Client: The site poses a mixed chemical problem. It is a strand flanked by loops and helices, largely nonpolar and rich in methionine, yet with arginines and a glutamate close by. A binder has to cover the greasy surface, meet the charges and pair with the strand's backbone. The target is the Roadblock/LC7 domain-containing protein from Jannaschia seohaensis, and the binder is a nanobody.

Target sequence: MTHDALRNFRHKIAGCEIALLMDLSTGTVLAWDSDLKWPQEELDALCGLAARLLSAAPGNGPEMGMMRAMLATETGCQVFQRGTPQGDEVFGCILAPEAAIDDVFEAAAWVFDDLLPGDRAALA
Starting nanobody, the first parent sequence: EVQLQASGGGLVQAGGSLRLSCAASGRTDSIYIMAWFRQAPGKEREFVTAILRSGGVISYTDSVKGRFTISRDNAKNTVYLEMNSLKPEDTAVYYCATAIVLWDYSDNPYYDAQYWGQGTQVTVSS

Here is the predicted structure of the unmutated complex.
């Protein structure tokens, strides 16, 4: 069920090498989907990176967290998005260069609708 | 690795125009976000503008809005900054960078840099 939602995301978004769901409160990868094998250490590193980016307080501004993050690496674009503001459930993925990034944020929100019907009502 | 080279700076009178270029080399296929930053003498680097690989402009800092235009040519792996109506306050070293973008809960974007290019000096005389 969780794997089905992540696999459906990867079917919709061409060039998605991995999609995963994380719980930042425990530092745990809850589920992931990929055509490749991923060592646990690399999955944990993605979760750690998401936690660092989404807990950032840029500059000397307010200590509020972040809703989404995007960065490029040598292998692709890494994207992270919370399911709800200040929530600890986070969707993550790594995308090939040609991916349409605006579509990714919309599709990521839809993953949370598939996993947790009703929880989306709290996001507005 | 990604290497970035900014060029096109120079001395120009107030009200004049310049076009900066930032050429990327190396592993350019992973460059999704390119940004311009600038640093005036005695000040910290500040964000100017950023553009997505798709050509969508993410934002302009308020002091340049309406005067500066960012664009990119993916075939040449080059990002441009067209600077019009230049003011002495625009005097700075301009840097291009690949960026990390964060969004807060109100969708306000925040930028940090991953890889920096060498800067190009822009001097606007009064």
């Amino acid at each position: 069920m969780t794997h089905d939602a992540l696999r459906n995301f990867r079917h919709k978004i061409a060039g998605c090498e991995i999609a995963l769901l994380m719980d930042l409160s425990t530092g745990t990868v809850l589920a992931w989907d990929s055509d490749l094998k991923w060592p646990q250490e690399e999955l944990d590193a993605l979760c750690g990176l998401a936690a660092r980016l989404l807990s950032a307080a840029p500059g000397n501004g307010p200590e509020m967290g972040m809703m989404r993050a995007m960065l490029a690496t040598e292998t692709g674009c890494q994207v992270f998005q919370r399911g709800t503001p200040q929530g600890d459930e986070v969707f993550g993925c790594i995308l090939a260069p040609e991916a349409a990034i605006d579509d990714v944020f919309e599709a990521a929100a839809w993953v949370f609708d598939d996993l947790l019907p009703g929880d989306r009502a709290a996001l507005a | 690795e990604v290497q970035l080279q900014a060029s096109g700076g120079g001395l120009v009178q107030a009200g004049g125009s310049l076009r900066l270029s930032c050429a990327a080399s190396g592993r350019t296929d992973s460059i999704y976000i390119m940004a311009w930053f600038r640093q005036a003498p005695g000040k910290e680097r500040e964000f100017v503008t950023a553009i997505l690989r798709s050509g969508g402009v993410i934002s302009y800092t308020d002091s340049v809005k309406g005067r500066f235009t960012i664009s990119r040519d993916n075939a040449k792996n080059t990002v441009y900054l067209e600077m019009n109506s230049l003011k002495p306050e625009d005097t700075a070293v301009y840097y291009c960078a690949t960026a990390i973008v964060l969004w807060d809960y109100s969708d306000n974007p925040y930028y940090d840099a991953q890889y920096w290019g060498q800067g190009t000096q822009v001097t606007v005389s009064s």

Consultant: Numbering runs sequentially along each chain. Every structure and effect discussed here is a computed prediction, and no experiment has tested any of them. In the starting model, CDR3 does most of the work: V101 and W103 pair backbone to backbone with the target's strand at M70, M67 and R68, while CDR1 reaches target E74.

Client: Take the first mutant, I33F with I100T. In the parent sequence, I33 in CDR1 packs on target M70, and I100 in CDR3 packs on target L71. What happens?

Consultant: Predicted affinity decreases, so the parent sequence stays. F33 and T100 keep those same neighbors, but Q114 loses its hydrogen bond to the backbone of target A72. Threonine's smaller, more polar side chain probably suits L71 less well, though the edits are not separated.

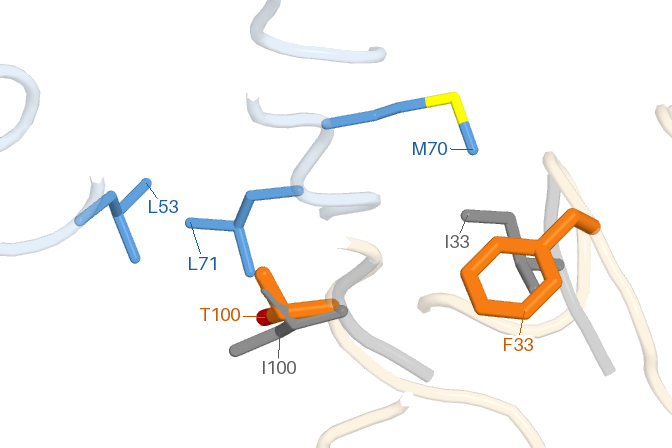
Close-up of I33F and I100T (old side chains gray, new ones orange) near target residues L53, M70 and L71 (blue). Dashes in these pictures mark polar contacts in a single prediction; a bond that most other predictions lack is treated as absent in the text.

Client: Next, Y105H and D107E, both in CDR3. Y105 lies across target G65, M66, M67, P85 and Q86 and hydrogen-bonds to R82 and the backbone of Q86. D107 forms a salt bridge with target R68.

Consultant: Predicted affinity barely moves, and the parent sequence is kept. H105 retains only P85, while E107 preserves the salt bridge, as its matching charge would suggest. Y110 and D104 pick up target P62, which may offset some of what position 105 loses.

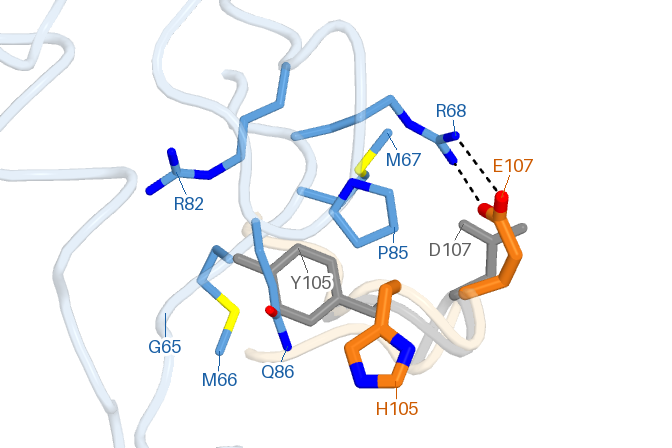
Close-up of Y105H and D107E beside target residues G65, M66, M67, R68, R82, P85 and Q86.

Client: And the triple mutant I33L, A99L, D107S? I33 packs on target M70, A99 only grazes it, and D107 holds R68.

Consultant: No real change is expected, so these edits are not carried forward. L33 shifts to a faint touch on target A72, L99 gains backbone pairing with A72, and S107 has no charge to offer R68. The new pairing may compensate for the lost salt bridge, but the contacts don't settle it.

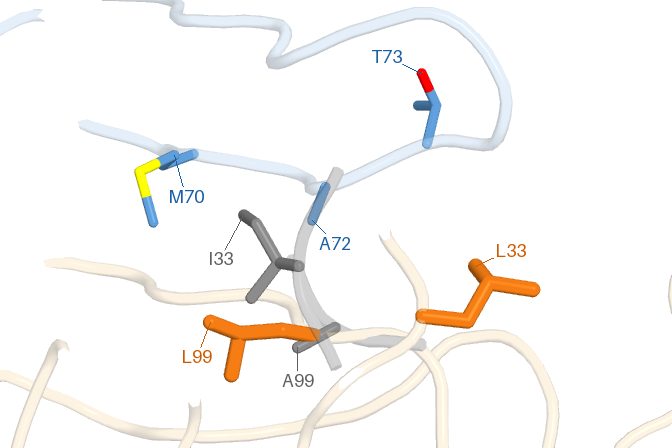
Close-up of I33L and A99L, with the old binder laid onto the new pose, near target residues M70, A72 and T73.

Client: What about L102F with D104Y? L102 sits on target L53, M66 and A69, and its neighbor D104 packs on M66.

Consultant: This mutant is expected to hurt badly; the parent sequence remains. The model finds no dependable placement for the binder, so there are no new contacts to interpret. One possible cause is the large aromatic ring replacing a small acidic side chain at 104.

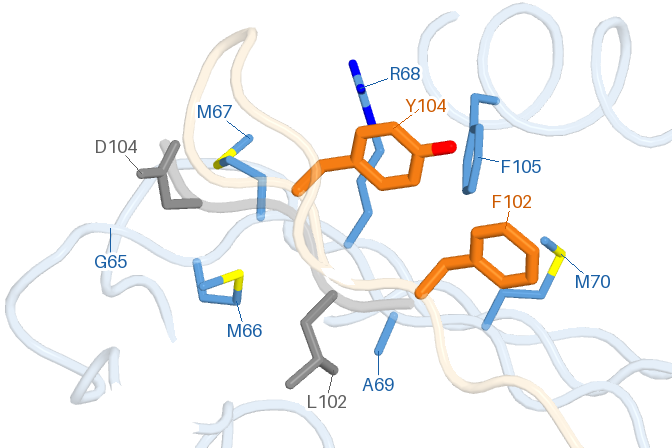
Close-up of L102F and D104Y around target residues G65, M66, M67, R68, A69, M70 and F105.

Client: Consider S30D and R53Q. S30 in CDR1 hydrogen-bonds to the backbone of target T73 and packs on E74; R53 in CDR2 packs on P97.

Consultant: Predicted affinity holds steady, and the parent sequence is unchanged. D30 hydrogen-bonds to the backbone of E74 instead, and Q53 still covers P97. Both replacements are polar enough to keep a similar role, which plausibly explains the even result.

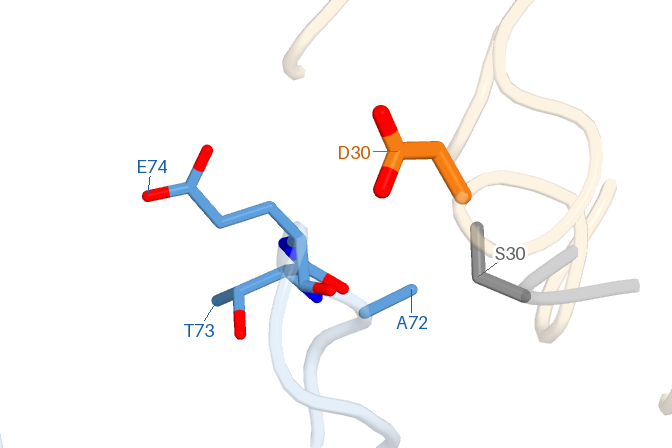
Close-up of S30D beside target residues A72, T73 and E74.

Client: Now D107Y and Y110F. D107 has its salt bridge with target R68, and Y110 packs on P58 and M66.

Consultant: Neither help nor harm is predicted, so the parent sequence stands. Y107 trades the salt bridge for packing on M67 and R68, and F110 keeps both of its neighbors. Aromatic packing may make up for the lost charge pairing.

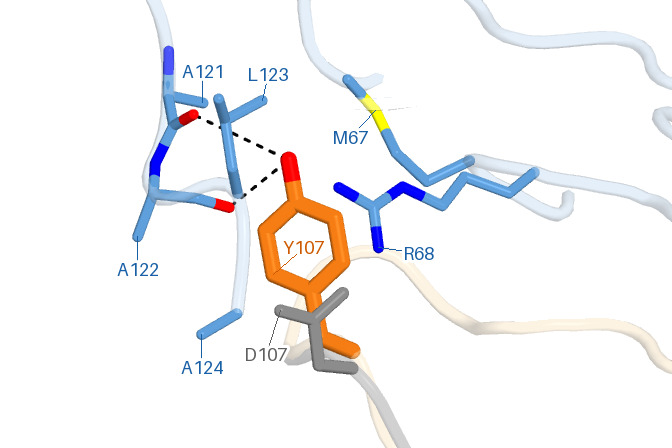
Close-up of D107Y near target residues M67, R68, A121, A122, L123 and A124.

Client: I31T and Q114Y come next. I31 in CDR1 has no steady target contact; Q114, late in CDR3, hydrogen-bonds to the backbone of target A72.

Consultant: Predicted affinity increases, and both edits enter the parent sequence. Y114 gives up that hydrogen bond to pack on L71 and T73, while neighboring Y115 now packs on and hydrogen-bonds to E74. Tyrosine's ring and polar hydroxyl may suit this mixed surface. T31 still touches nothing steadily, and its share is unknown.

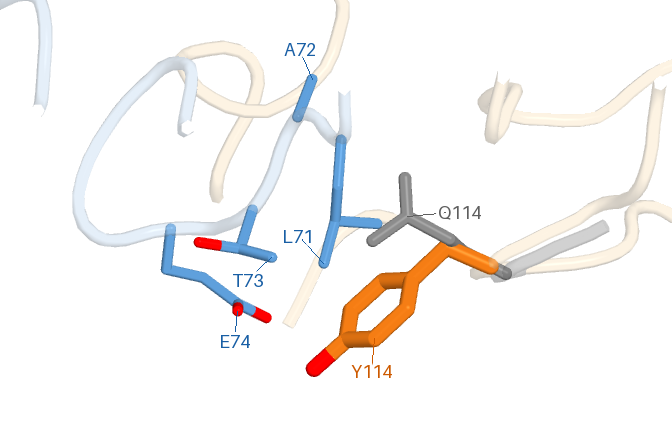
Close-up of Q114Y beside target residues L71, A72, T73 and E74.

Client: With those in place, try V101M and D104Y. V101 pairs backbone to backbone with target M70, and D104 lightly touches G65, M66 and M67.

Consultant: A large drop in predicted affinity follows, and neither edit is kept. Again the model cannot place the binder reliably. Tyrosine's bulk at 104 is a reasonable suspect, since D104Y also appears in the earlier mutant that lost its placement, but V101M could contribute.

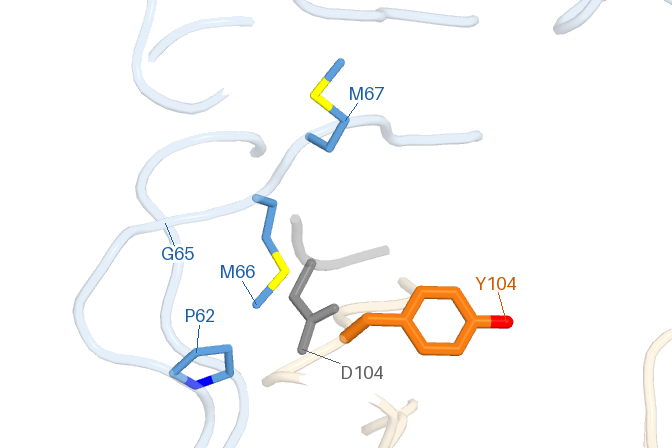
Close-up of D104Y, with the variant laid onto the earlier design's pose, near target residues P62, G65, M66 and M67.

Client: R27T with L102Y? R27 in CDR1 packs on target E74 and hydrogen-bonds to its backbone. L102 covers L53, M66 and A69.

Consultant: The pair is expected to help, so both edits join the parent sequence. T27 still packs on E74 without the hydrogen bond. Y102 spreads over L53, A56, P58 and M66, and Y110 reaches N60. A ring carrying a polar hydroxyl may suit this patch at the loop's edge, though the gain belongs to the pair.

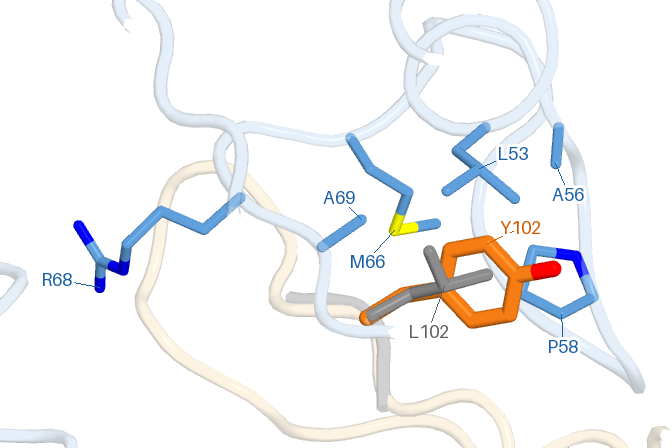
Close-up of L102Y around target residues L53, A56, P58, M66, R68 and A69.

Client: The next mutant combines I100M, Y110Q and Y114F. I100 packs on target L71, Y114 on L71 and T73, and Y110 on P58, N60, G61, P62 and M66.

Consultant: Predicted affinity falls, and the parent sequence is retained. M100 keeps L71, but Q110 only skims P58 and M66, and F114 has no steady contact. Losing the hydroxyl at 114 may matter; the three edits cannot be ranked against each other.

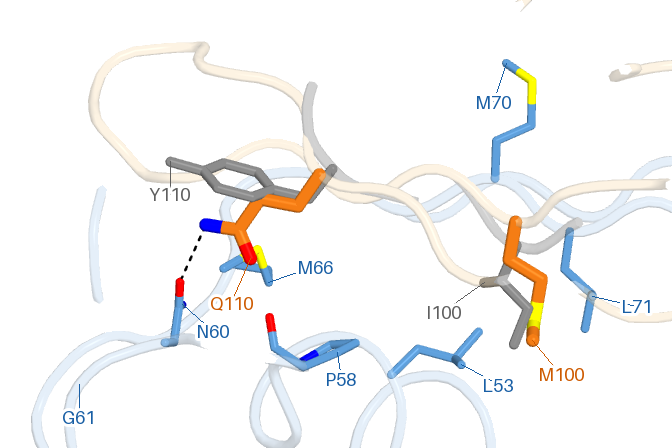
Close-up of I100M and Y110Q near target residues L53, P58, N60, G61, M66, M70 and L71.

Client: How about Y102T and D104N? Y102 packs on target L53, A56, P58 and M66; D104 packs on P62 and M66.

Consultant: This one is expected to hurt, and the parent sequence carries on. T102 reaches just M66 and A69, N104 keeps only M66, and Y110 withdraws from P58, N60 and G61. Threonine is probably too small to cover what tyrosine covers.

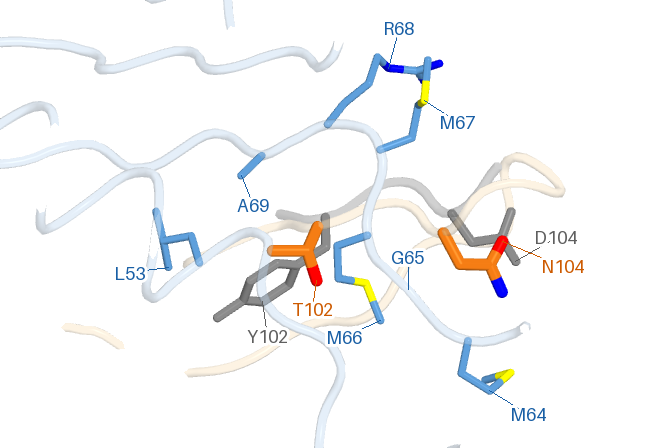
Close-up of Y102T and D104N beside target residues L53, M64, G65, M66, M67, R68 and A69.

Client: V101P with Y105L, then. V101 pairs with the backbone of target M70. Y105 packs from M64 to M67 and on R82, P85 and Q86, with hydrogen bonds to R82 and the backbone of M64.

Consultant: Predicted affinity decreases sharply, and the parent sequence stays. No trustworthy placement emerges. Proline has one fewer backbone hydrogen-bonding group, and leucine cannot hydrogen-bond through its side chain; either loss could contribute.

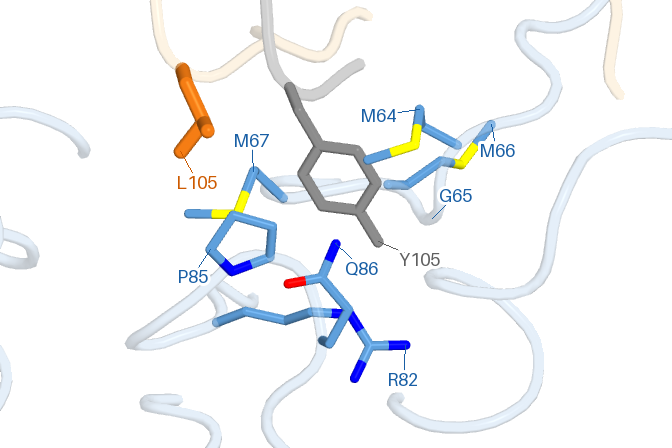
Close-up of Y105L near target residues M64, G65, M66, M67, R82, P85 and Q86.

Client: What if Y105 becomes serine, alongside A99M? A99 barely meets target M70 and L71, and Y105 has the broad contacts just described.

Consultant: The predicted loss is large, so neither edit is adopted. M99 gains backbone pairing with A72, but S105 keeps only P85, and Y115 loses its hydrogen bond to E74. Serine is likely too small to replace tyrosine. Still, H105 also kept only P85 without a predicted loss in the earlier parent, so contacts at 105 are not the full explanation.

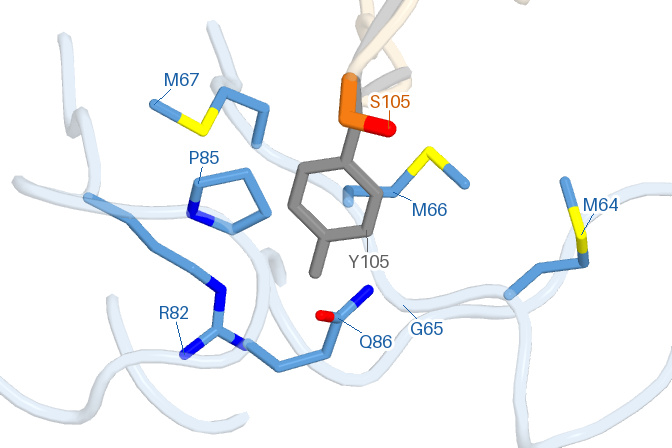
Close-up of Y105S beside target residues M64, G65, M66, M67, R82, P85 and Q86.

Client: Y32F, S54N and I100Q? Y32 in CDR1 packs on target C77 and P97, S54 in CDR2 has no steady contact, and I100 packs on L71.

Consultant: A severe decrease is predicted, leaving the parent sequence as it is. F32 actually gains neighbors, including A72 and I101, and N54 brushes A99. Q100 stays on L71, where a polar side chain is probably a poor match. R53 also loses P97.

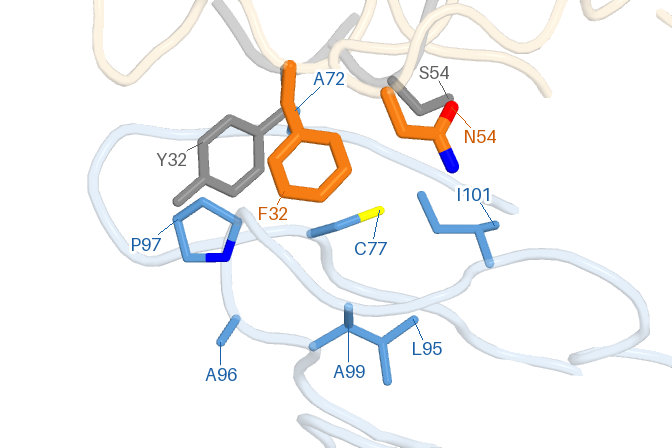
Close-up of Y32F and S54N around target residues A72, C77, L95, A96, P97, A99 and I101.

Client: Another triple: R53Y, Y110I and D112T. R53 packs on target P97, Y110 spans the P58 to P62 loop and M66, and D112 only grazes P58.

Consultant: Predicted affinity goes down, and the parent sequence persists. Y53 keeps P97 and T112 gains P58, but I110 holds only M66, and Y105 loses M64. The contacts do not show which edit is responsible.

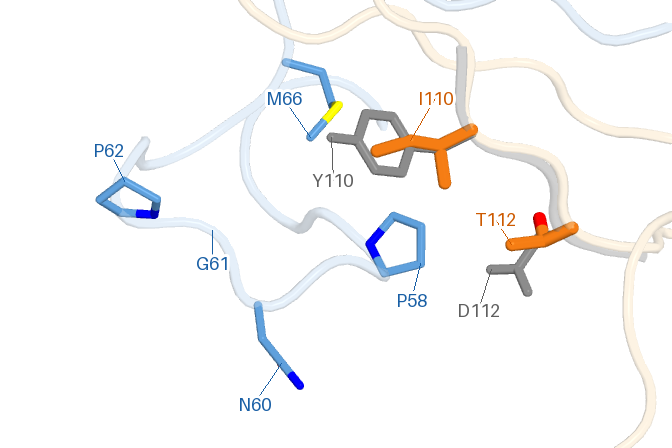
Close-up of Y110I and D112T near target residues P58, N60, G61, P62 and M66.

Client: And D29N, I58L, Y110H? D29 in CDR1 packs on target E74, I58 in CDR2 has no steady contact, and Y110 spans that same loop.

Consultant: The mutant is expected to help, and all three edits are carried forward. N29 hydrogen-bonds to the backbone of E74 and packs on E74, G76 and P97. Removing a negative charge beside glutamate plausibly eases repulsion. H110 keeps only M66, so wide loop contact is not essential there. L58 still has no steady contact.

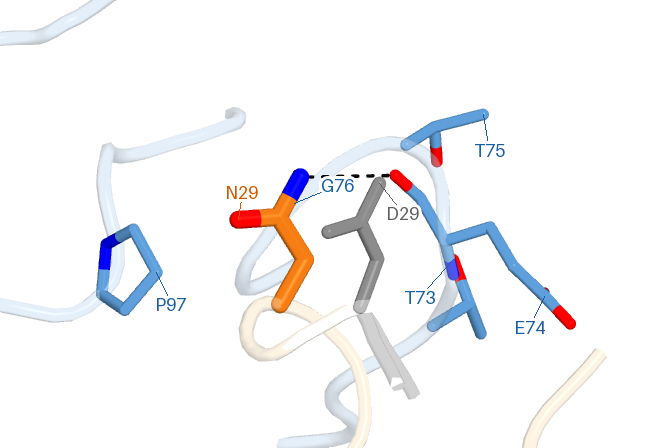
Close-up of D29N beside target residues T73, E74, T75, G76 and P97.

Client: From that parent sequence, consider I33P, R53W and D107G. I33 packs on target M70, R53 on P97, and D107 bridges to R68.

Consultant: Predicted affinity drops heavily, and the parent sequence is unchanged. W53 gains M70, C77 and I101, plus hydrogen bonds to the backbone of P97 and A99. P33 keeps M70, but G107 loses R68, and N29 and S30 lose their hydrogen bonds at E74. Proline's rigidity may disturb CDR1, though the edits are not separated.

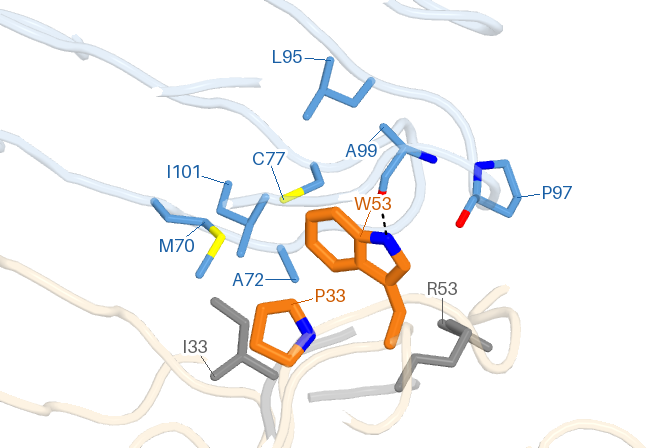
Close-up of I33P and R53W near target residues M70, A72, C77, L95, P97, A99 and I101.

Client: Which sequence stands as the overall best?

Consultant: The one carrying R27T, D29N, I31T, I58L, L102Y, Y110H and Q114Y. Its predicted affinity is far above the starting design's.

Final nanobody sequence: EVQLQASGGGLVQAGGSLRLSCAASGTTNSTYIMAWFRQAPGKEREFVTAILRSGGVLSYTDSVKGRFTISRDNAKNTVYLEMNSLKPEDTAVYYCATAIVYWDYSDNPHYDAYYWGQGTQVTVSS

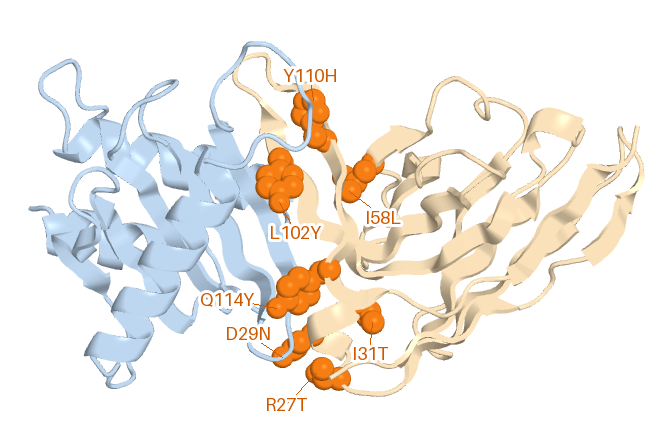
The whole final complex, with the target pale blue, the binder pale orange and the side chains that differ from the start shown as orange spheres.

Client: So what does this target want from a binder?

Consultant: The predictions favor a CDR3 that pairs with the strand through V101 and W103, with proline avoided at 101. They favor tyrosine at 102 over the nonpolar patch around L53 and M66, and tyrosine at 114 near L71 and T73. Position 100 faces L71 and seems best left as isoleucine.

Keep 104 small and acidic; both mutants with tyrosine there fare very badly. Tyrosine at 105 looks valuable for its packing and its hydrogen bond to R82. Leucine and serine appear only in mutants with large predicted losses, although histidine is tolerated in one early pairing.

Near E74, favor neutral, polar CDR1 residues such as N29 and S30, though D30 is also tolerated. The salt bridge from D107 to R68 is useful chemistry but not clearly essential, since serine and tyrosine there come without a predicted loss. Position 110 can be histidine, while glutamine and isoleucine appear only in weaker combinations. Above all, more contacts do not guarantee a better prediction: F32 and W53 both gain neighbors in mutants that fall far behind. Because most edits come in groups, these remain preferences rather than rules.